The target is the resolvase/invertase-type recombinase catalytic domain of a protein from Nocardia terpenica.

Target sequence: MLRAVGYINSALPGWPNNEDRVQRHARSLGYHLARVLVYSTSTVDDPIARLLNTARNYDAAAVITPTLEHIGGDPAPIRAVCDLEIIYPATTYART

Its site spans helix residues R50, N53, R56, N57 and Y58, strand residues R3, R35 and Y39, and loop residues M1, L2, H32, L33, A34 and D59. The surface is largely polar and rich in arginine. All structures and binding outcomes described here are computed rather than measured.

The binder is an antibody Fv, numbered sequentially along each chain, and its residues are marked VH or VL.

Starting design and first lead: VH: EVQLVESGGGLVQPGGSLRLSCAASGFTDDNDYIHWVRQSPGKGLEWVARINPGFGYTRYADSVKGRFTISADTSKNTAYLQMNSLRAEDTAIYYCSRDRSDLVGLLDYWGQGTLVTVSS VL: DIQMTQSPILLSASVGDRVTITCRASQDIDDDLAWYQQRTNGSPRLLIYSASNLQSGVPSRFSGSRSGTDFTLTISSLQPEDEADYYCQQYDLDPATFGAGTKVEIK

Co-folded model of the target and the binder:
């Protein structure tokens, strides 16, 4: 079973319900959800850099997140490392 | 309960080879990593290598890359460390350890260790 | 590689004393910091994970805290069985790295 890392920006609406939704989405796509990162902008200097470090360290094939807004709107940094799976709307941004 | 038992340590000359084994009981999750960590008086605790036995993902410390090979046989619940081109600085107690798959690198189960001595 | 600087190297204290061991990371490691206990002739045993979470089965006199890149292990009331070496470890960035250790002796 390929591995995924979940990412949630806790400053956005829907938290903590987003953790359950990330878990369910990973299961529906057949991923093992190895870790879920929950950050607010006040607790971490560079959340995307830390997400990418975790994705590499956990041998993740995908990052799963509720919407593009959670990662700041730009899929490119994640796609350089692995697939990006958006839940709303359900969308796969394939690794480049 | 998870138990880890290392074996295969011993005395070897520089340039020699050894194969260490880590027999795990209670090992049932394809997503758990098995690590080798060594301990010596000069360098203390030093991470050596890890493997995800289910998928074969491997990582090595720079100090051993090219000389050591980690592998696993899931049918035997056993991980191995093949150590080639051994050097005096490889002298250490070698532990195998298991991490939590949700916190890679967090070592919550440790074996008792096996001593490797590299000396002429 | 992230360097973990641990202090003191040696600590001698009496039963009942409050003991504090510190560990400094050379860069931000989030909360990805563990503390291990190693008794003479024993293997490392996980005490604290994620900087402050107590591992199951570990006595409540052990606690961990973080301030930036400075991490602290505290034993609130030292017991005879706590005589051991203590190590911190970061698991944020490959390769995982350990502090040099603190030997705690009972006086």
């Amino acid at each position: 079973m390929l591995r995924a890392v979940g990412y949630i920006n806790s400053a956005l609406p829907g938290w903590p319900n987003n953790e359950d939704r990330v878990q369910r989405h990973a299961r529906s796509l057949g991923y093992h959800l190895a870790r879920v990162l929950v950050y607010s902008t006040s607790t971490v200097d560079d959340p995307i850099a830390r997400l990418l470090n975790t994705a590499r360290n956990y041998d993740a094939a995908a990052v799963i997140t509720p919407t593009l807004e959670h990662i700041g709107g730009d899929p490119a940094p994640i796609r350089a490392v692995c697939d990006l799976e958006i839940i709303y709307p359900a969308t796969t941004y394939a690794r480049t | 309960e998870v138990q880890l038992v290392e074996s295969g340590g011993g005395l070897v000359q520089p340039g020699g080879s050894l194969r260490l084994s880590c027999a795990a009981s209670g090992f049932t999750d394809d997503n758990d990593y098995i690590h080798w960590v060594r301990q010596s008086p000069g360098k203390g605790l030093e991470w050596v290598a890890r493997i995800n036995p289910g998928f074969g993902y491997t990582r090595y410390a720079d100090s051993v890359k090219g000389r050591f090979t980690i592998s696993a046989d899931t049918s035997k619940n056993t991980a191995y460390l093949q150590m080639n081109s051994l050097r005096a600085e490889d002298t250490a107690i070698y532990y195998c350890s298991r991490d939590r798959s949700d916190l890679v690198g967090l070592l919550d189960y440790w074996g008792q260790g096996t001593l490797v001595t590299v000396s002429s | 590689d992230i360097q973990m600087t641990q202090s003191p190297i040696l600590l001698s204290a009496s039963v009942g004393d409050r003991v504090t061991i510190t560990c400094r990371a050379s860069q931000d490691i989030d909360d990805d910091l563990a503390w291990y206990q190693q008794r003479t002739n024993g293997s490392p045993r996980l005490l604290i994970y994620s900087a402050s979470n107590l591992q199951s089965g570990v006595p409540s006199r052990f606690s961990g805290s973080r301030s930036g890149t400075d991490f602290t292990l505290t034993i609130s009331s030292l017991q005879p069985e706590d005589e051991a070496d203590y190590y911190c470890q970061q698991y944020d960035l490959d390769p995982a790295t350990f502090g040099a250790g603190t030997k705690v002796e009972i006086k």

## Mutant 1: VH 33 and 55, VL 94

Under VH Y33P, VH F55R and VL D94A, predicted binding is worse. In the current lead, VH Y33 in CDR-H1 rests on target R3 and hydrogen-bonds to target D59, VH F55 in CDR-H2 lies against target M1, and VL D94 grazes target N57. The mutant has no reliable placement. Proline cannot supply the tyrosine's hydrogen bond, though the blame may be shared.

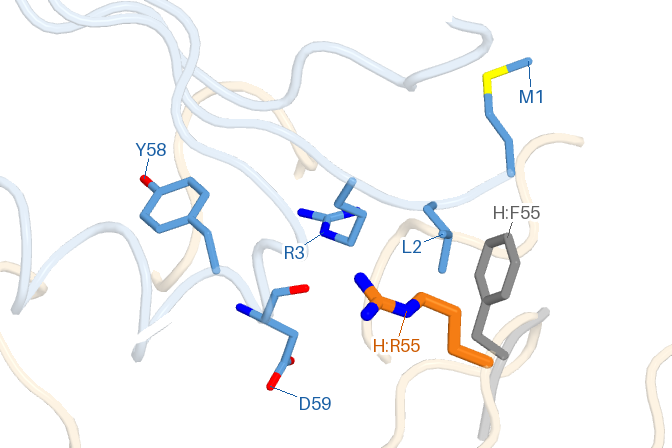
VH F55R overlaid near target M1 and R3, with the old side chain gray, the new one orange and target residues blue. Throughout, dashed lines are the polar contacts of just the one model drawn; some don't hold up in repeat predictions, and the text doesn't count them.

## Mutant 2: VH 31 and 59, VL 32

The combination of VH N31F, VH R59S and VL D32R brings a predicted loss of affinity. Originally, VH N31 hydrogen-bonds to target R3 and H32, while salt bridges join VH R59 to target D59 and VL D32 to target R35. The new contacts are uncertain, but removing one charge and reversing another plausibly spoils both bridges.

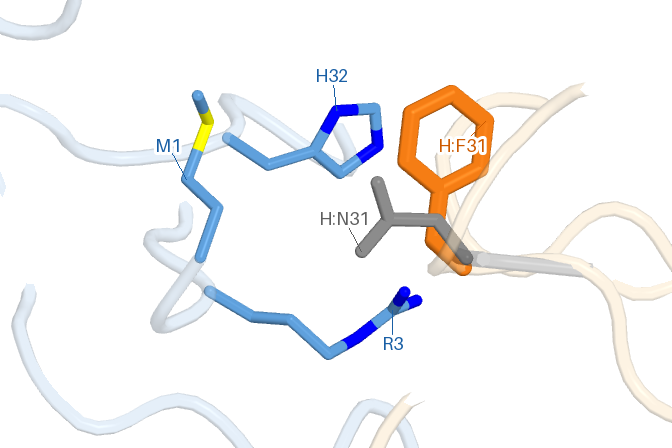
VH N31F overlaid near target M1, R3 and H32.

## Mutant 3: VH 55, VL 30 and 96

Together, VH F55D, VL D30H and VL A96P lower the computed affinity. They remove the ring beside target M1 and a CDR-L1 carboxylate paired with target R50; VL A96 has no lasting contact. With no dependable pose, their effects cannot be separated.

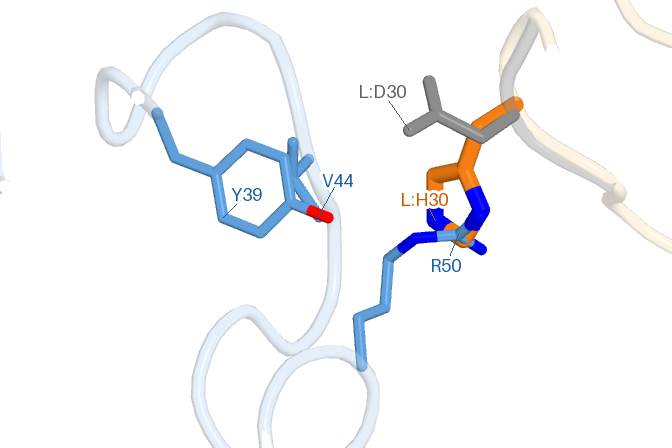
VL D30H overlaid near target Y39 and R50.

## Mutant 4: VL 30

With VL D30W alone, modelled binding is weaker. The aspartate nestles against target R50 and forms a salt bridge, whereas the tryptophan mutant finds no settled position. Either added bulk or lost charge could be responsible.

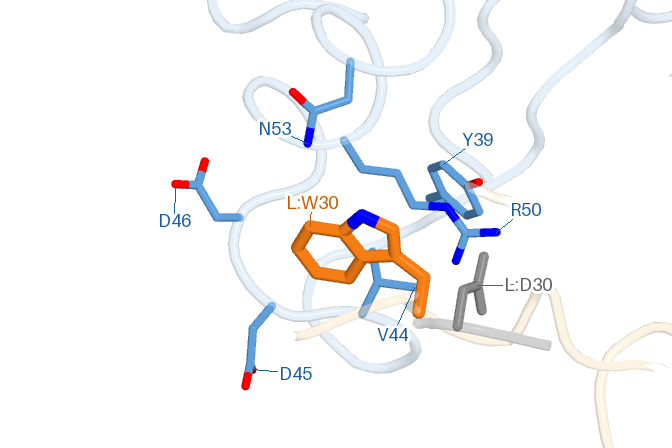
VL D30W near target Y39, R50 and N53.

## Mutant 5: VH 57 and 104, VL 91

Combining VH Y57R, VH V104F and VL Y91Q gives an expected drop in affinity. VH Y57 leans on target R3 and D59, VH V104 in CDR-H3 fits against target Y58 and bonds to it through the backbone, and VL Y91 skims target N57. The resulting pose is unclear. Repulsion from target R3 or crowding at target Y58 may contribute.

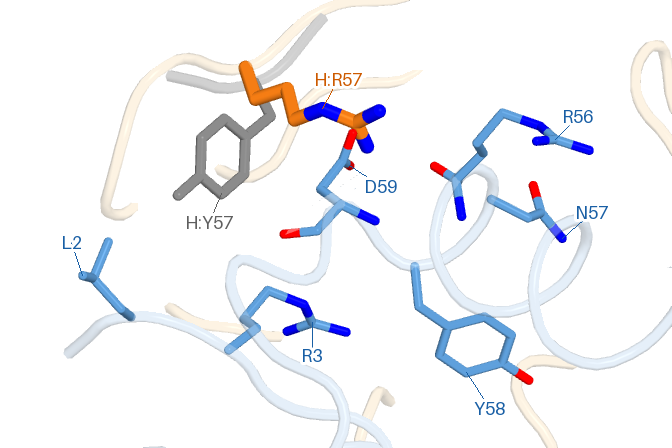
VH Y57R overlaid near target R3 and D59.

## Mutant 6: VH 102

VH D102E reduces predicted affinity. The aspartate, in CDR-H3, only brushes target A34, R35 and Y58. Glutamate keeps the charge and adds a methylene, yet the complex becomes uncertain. Such faint contacts do not explain the result.

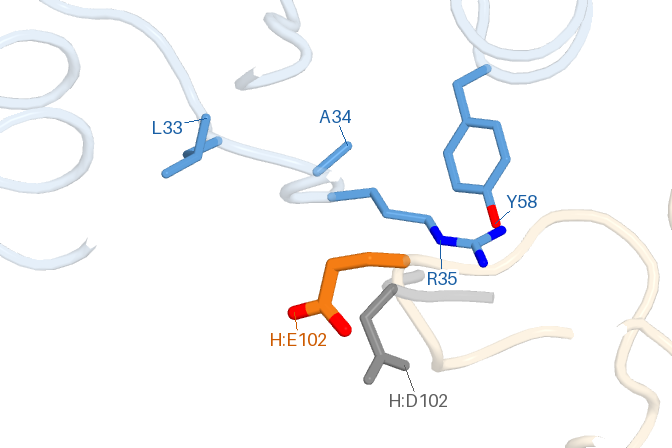
VH D102E overlaid near target A34, R35 and Y58.

## Mutant 7: VH 31 and 101, VL 92

Under VH N31L, VH S101Y and VL D92E, computed binding is poorer. VH N31 and VH S101 hydrogen-bond to target R3 through their backbones, while VL D92 in CDR-L3 pairs with target R50 and bonds to target N53. No trustworthy pose emerges. Larger side chains may disturb these close polar contacts.

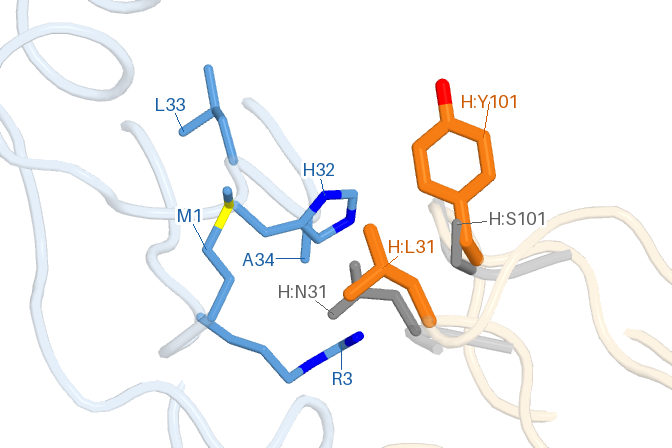
VH S101Y and VH N31L overlaid near target R3 and H32.

## Mutant 8: VH 57

The VH Y57F mutant shows a predicted affinity loss and an unresolved placement. The tyrosine lies against target R3 and D59, and phenylalanine lacks only its hydroxyl. That group may suit the charged surroundings, although no hydrogen bond from it is evident.

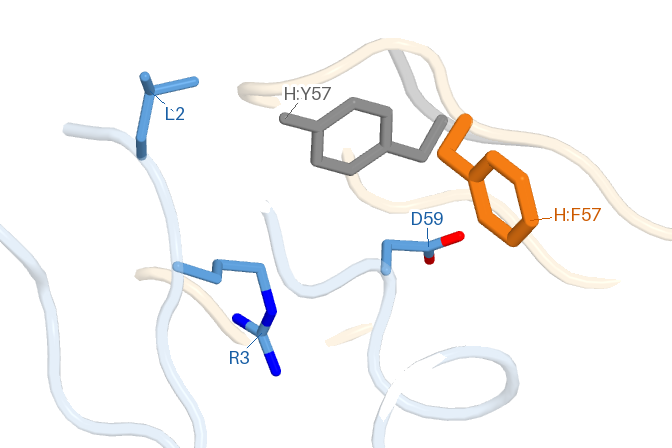
VH Y57F overlaid near target R3 and D59.

## Mutant 9: VH 33, 101 and 103

Introducing VH Y33F, VH S101D and VH L103F lowers expected affinity. VH Y33 loses the hydroxyl available to target D59, VH S101 gains a charge beside target R3, and VH L103, which rests on target R35, becomes bulkier. Any of these could matter, and the new contacts cannot be assigned.

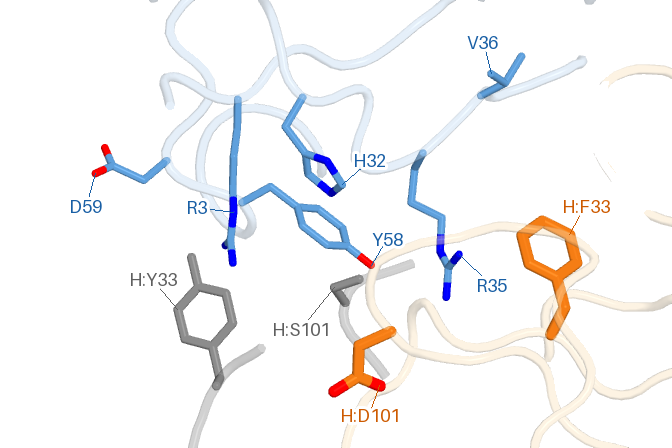
VH S101D and VH Y33F near target R3, H32 and D59.

## Mutant 10: VH 102 and 103, VL 30

With VH D102V, VH L103D and VL D30E, predicted binding is worse. The changes swap acidic and nonpolar character near target R35 and lengthen the acid facing target R50. No convincing pose results, which suggests that placing acids near arginines is not sufficient.

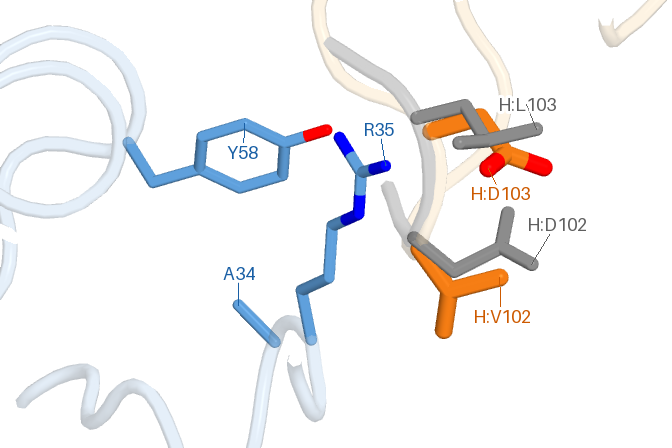
VH D102V and VH L103D overlaid near target A34, R35 and Y58.

## Mutant 11: VH 33, VL 29 and 30

The set VH Y33P, VL I29V and VL D30Y yields a modelled loss of affinity. It removes the tyrosine linking target R3 and D59, trims a residue grazing target R50, and replaces that arginine's acidic partner with a ring. The pose is doubtful and no change is isolated, so the starting design remains the current lead.

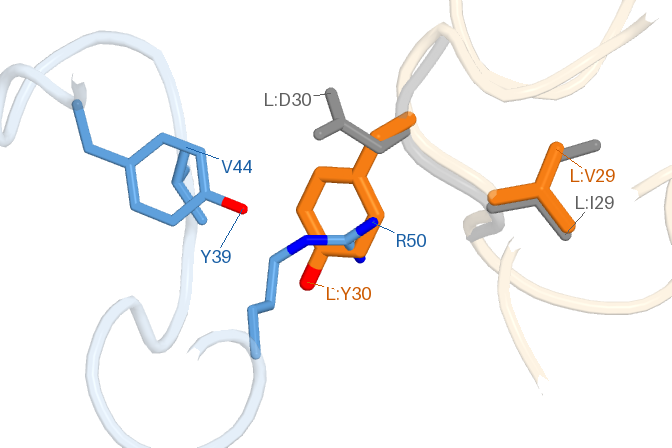
VL D30Y and VL I29V overlaid near target Y39 and R50.

## Mutant 12: VH 55, VL 30 and 93

Together, VH F55Y, VL D30T and VL L93S raise predicted affinity. VH Y55 still lies against target M1 and adds a hydrogen bond to its backbone. VL T30 gives up the salt bridge but stays against target R50. VL S93 hydrogen-bonds to target N53, which leucine only brushed. Elsewhere, VH R50 gains a salt bridge to target D59.

Credit cannot be divided, but the charge at VL 30 is evidently dispensable in this combination. Size may matter more, since histidine, tryptophan, glutamate and tyrosine all appear in poorer mutants. This mutant becomes the current lead.

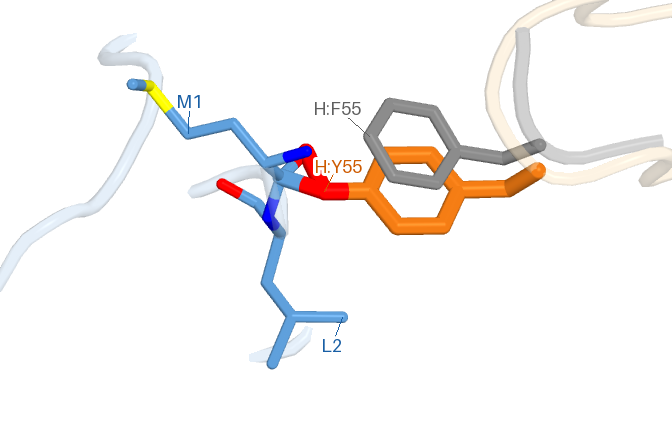
VH F55Y near target M1 and L2.

## Mutant 13: VL 94

Under VL D94T, computed binding is better. Aspartate scarcely reaches target N57, whereas threonine hydrogen-bonds to it, so a small hydroxyl side chain appears to suit this neutral amide. The gain comes even though VH Y55 loses its contacts with target M1. The change joins the current lead.

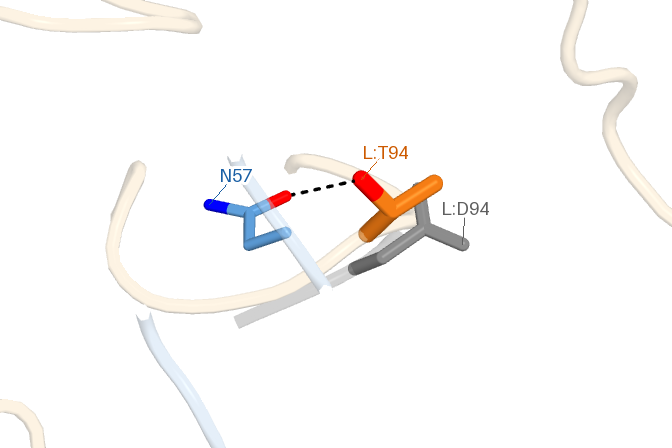
VL D94T near target N57.

## Mutant 14: VH 30 and 100, VL 28

Adding VH D30P, VH R100N and VL D28E gives a predicted affinity gain. Neither VH position contacts the target steadily before or after, and VL 28 only grazes target R50 in both designs. However, VH Y55 regains its contacts with target M1 and adds a hydrogen bond to the backbone of target L2. An indirect effect on loop shape is possible, but the changed residues' own contacts offer no explanation. All three changes are carried forward.

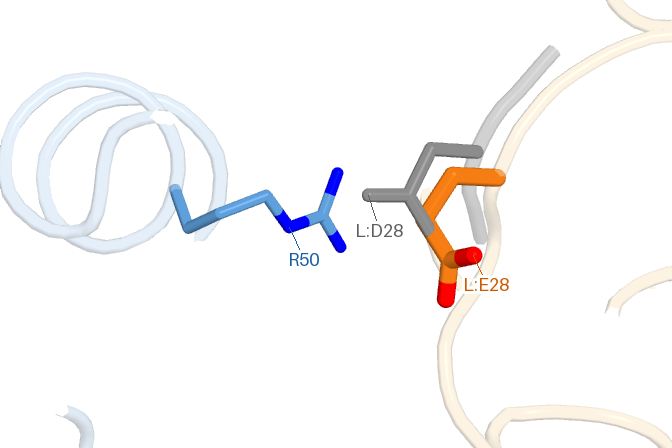
VL D28E near target R50.

## Mutant 15: VL 92

VL D92H lowers predicted affinity sharply. In the current lead, the aspartate forms a salt bridge with target R50, hydrogen-bonds to target N53, and reaches target N53 and N57 through its backbone. With histidine, no credible pose remains. A larger, mostly neutral ring probably cannot sustain this network, and the change is dropped.

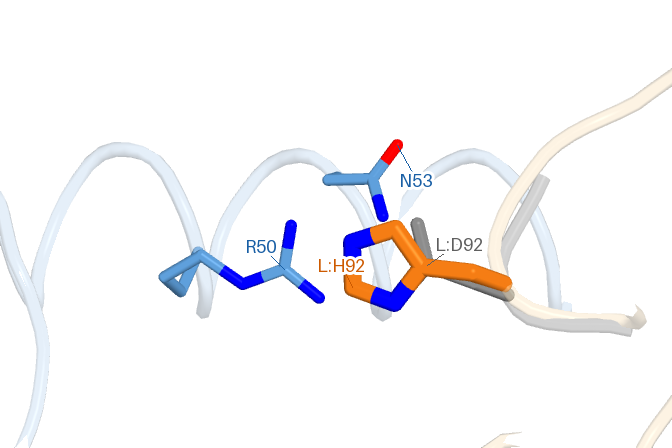
VL D92H overlaid near target R50 and N53.

## What the target wants

Mutant 14 is the best design, with a confidently modelled interface and far better predicted binding than the start. It carries VH D30P, F55Y and R100N, and VL D28E, D30T, L93S and D94T.

Final design: VH: EVQLVESGGGLVQPGGSLRLSCAASGFTDPNDYIHWVRQSPGKGLEWVARINPGYGYTRYADSVKGRFTISADTSKNTAYLQMNSLRAEDTAIYYCSRDNSDLVGLLDYWGQGTLVTVSS VL: DIQMTQSPILLSASVGDRVTITCRASQEITDDLAWYQQRTNGSPRLLIYSASNLQSGVPSRFSGSRSGTDFTLTISSLQPEDEADYYCQQYDSTPATFGAGTKVEIK

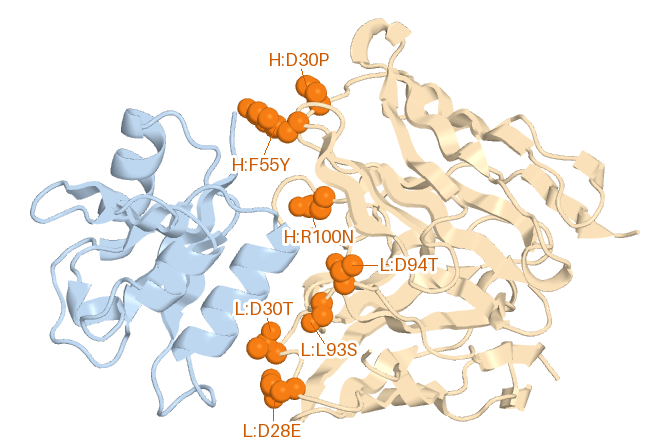
The final complex, with the target pale blue, the binder pale orange and the side chains that differ from the start as orange spheres.

The predictions favor a polar CDR-L3 along the target helix: aspartate at VL 92 for target R50, and small hydroxyl side chains at VL 93 and 94 for target N53 and N57. Evidence is most direct at VL 92 and 94, each changed alone.

Elsewhere, the modelled interface pairs VL D32 with target R35 and surrounds target D59 with VH R50, R59, Y33 and Y57. VH Y55 covers target M1 and L2, while VH N31, S101 and D102 supply hydrogen bonds around target R3 and H32. Aliphatic VH L103 and V104 rest on target R35 and Y58.

The predictions disfavor bulk at VL 30, histidine at VL 92, and even the conservative changes VH Y57F and VH D102E. On this arginine-rich surface, they favor a few well-placed charges supported by closely fitting hydrogen-bond partners.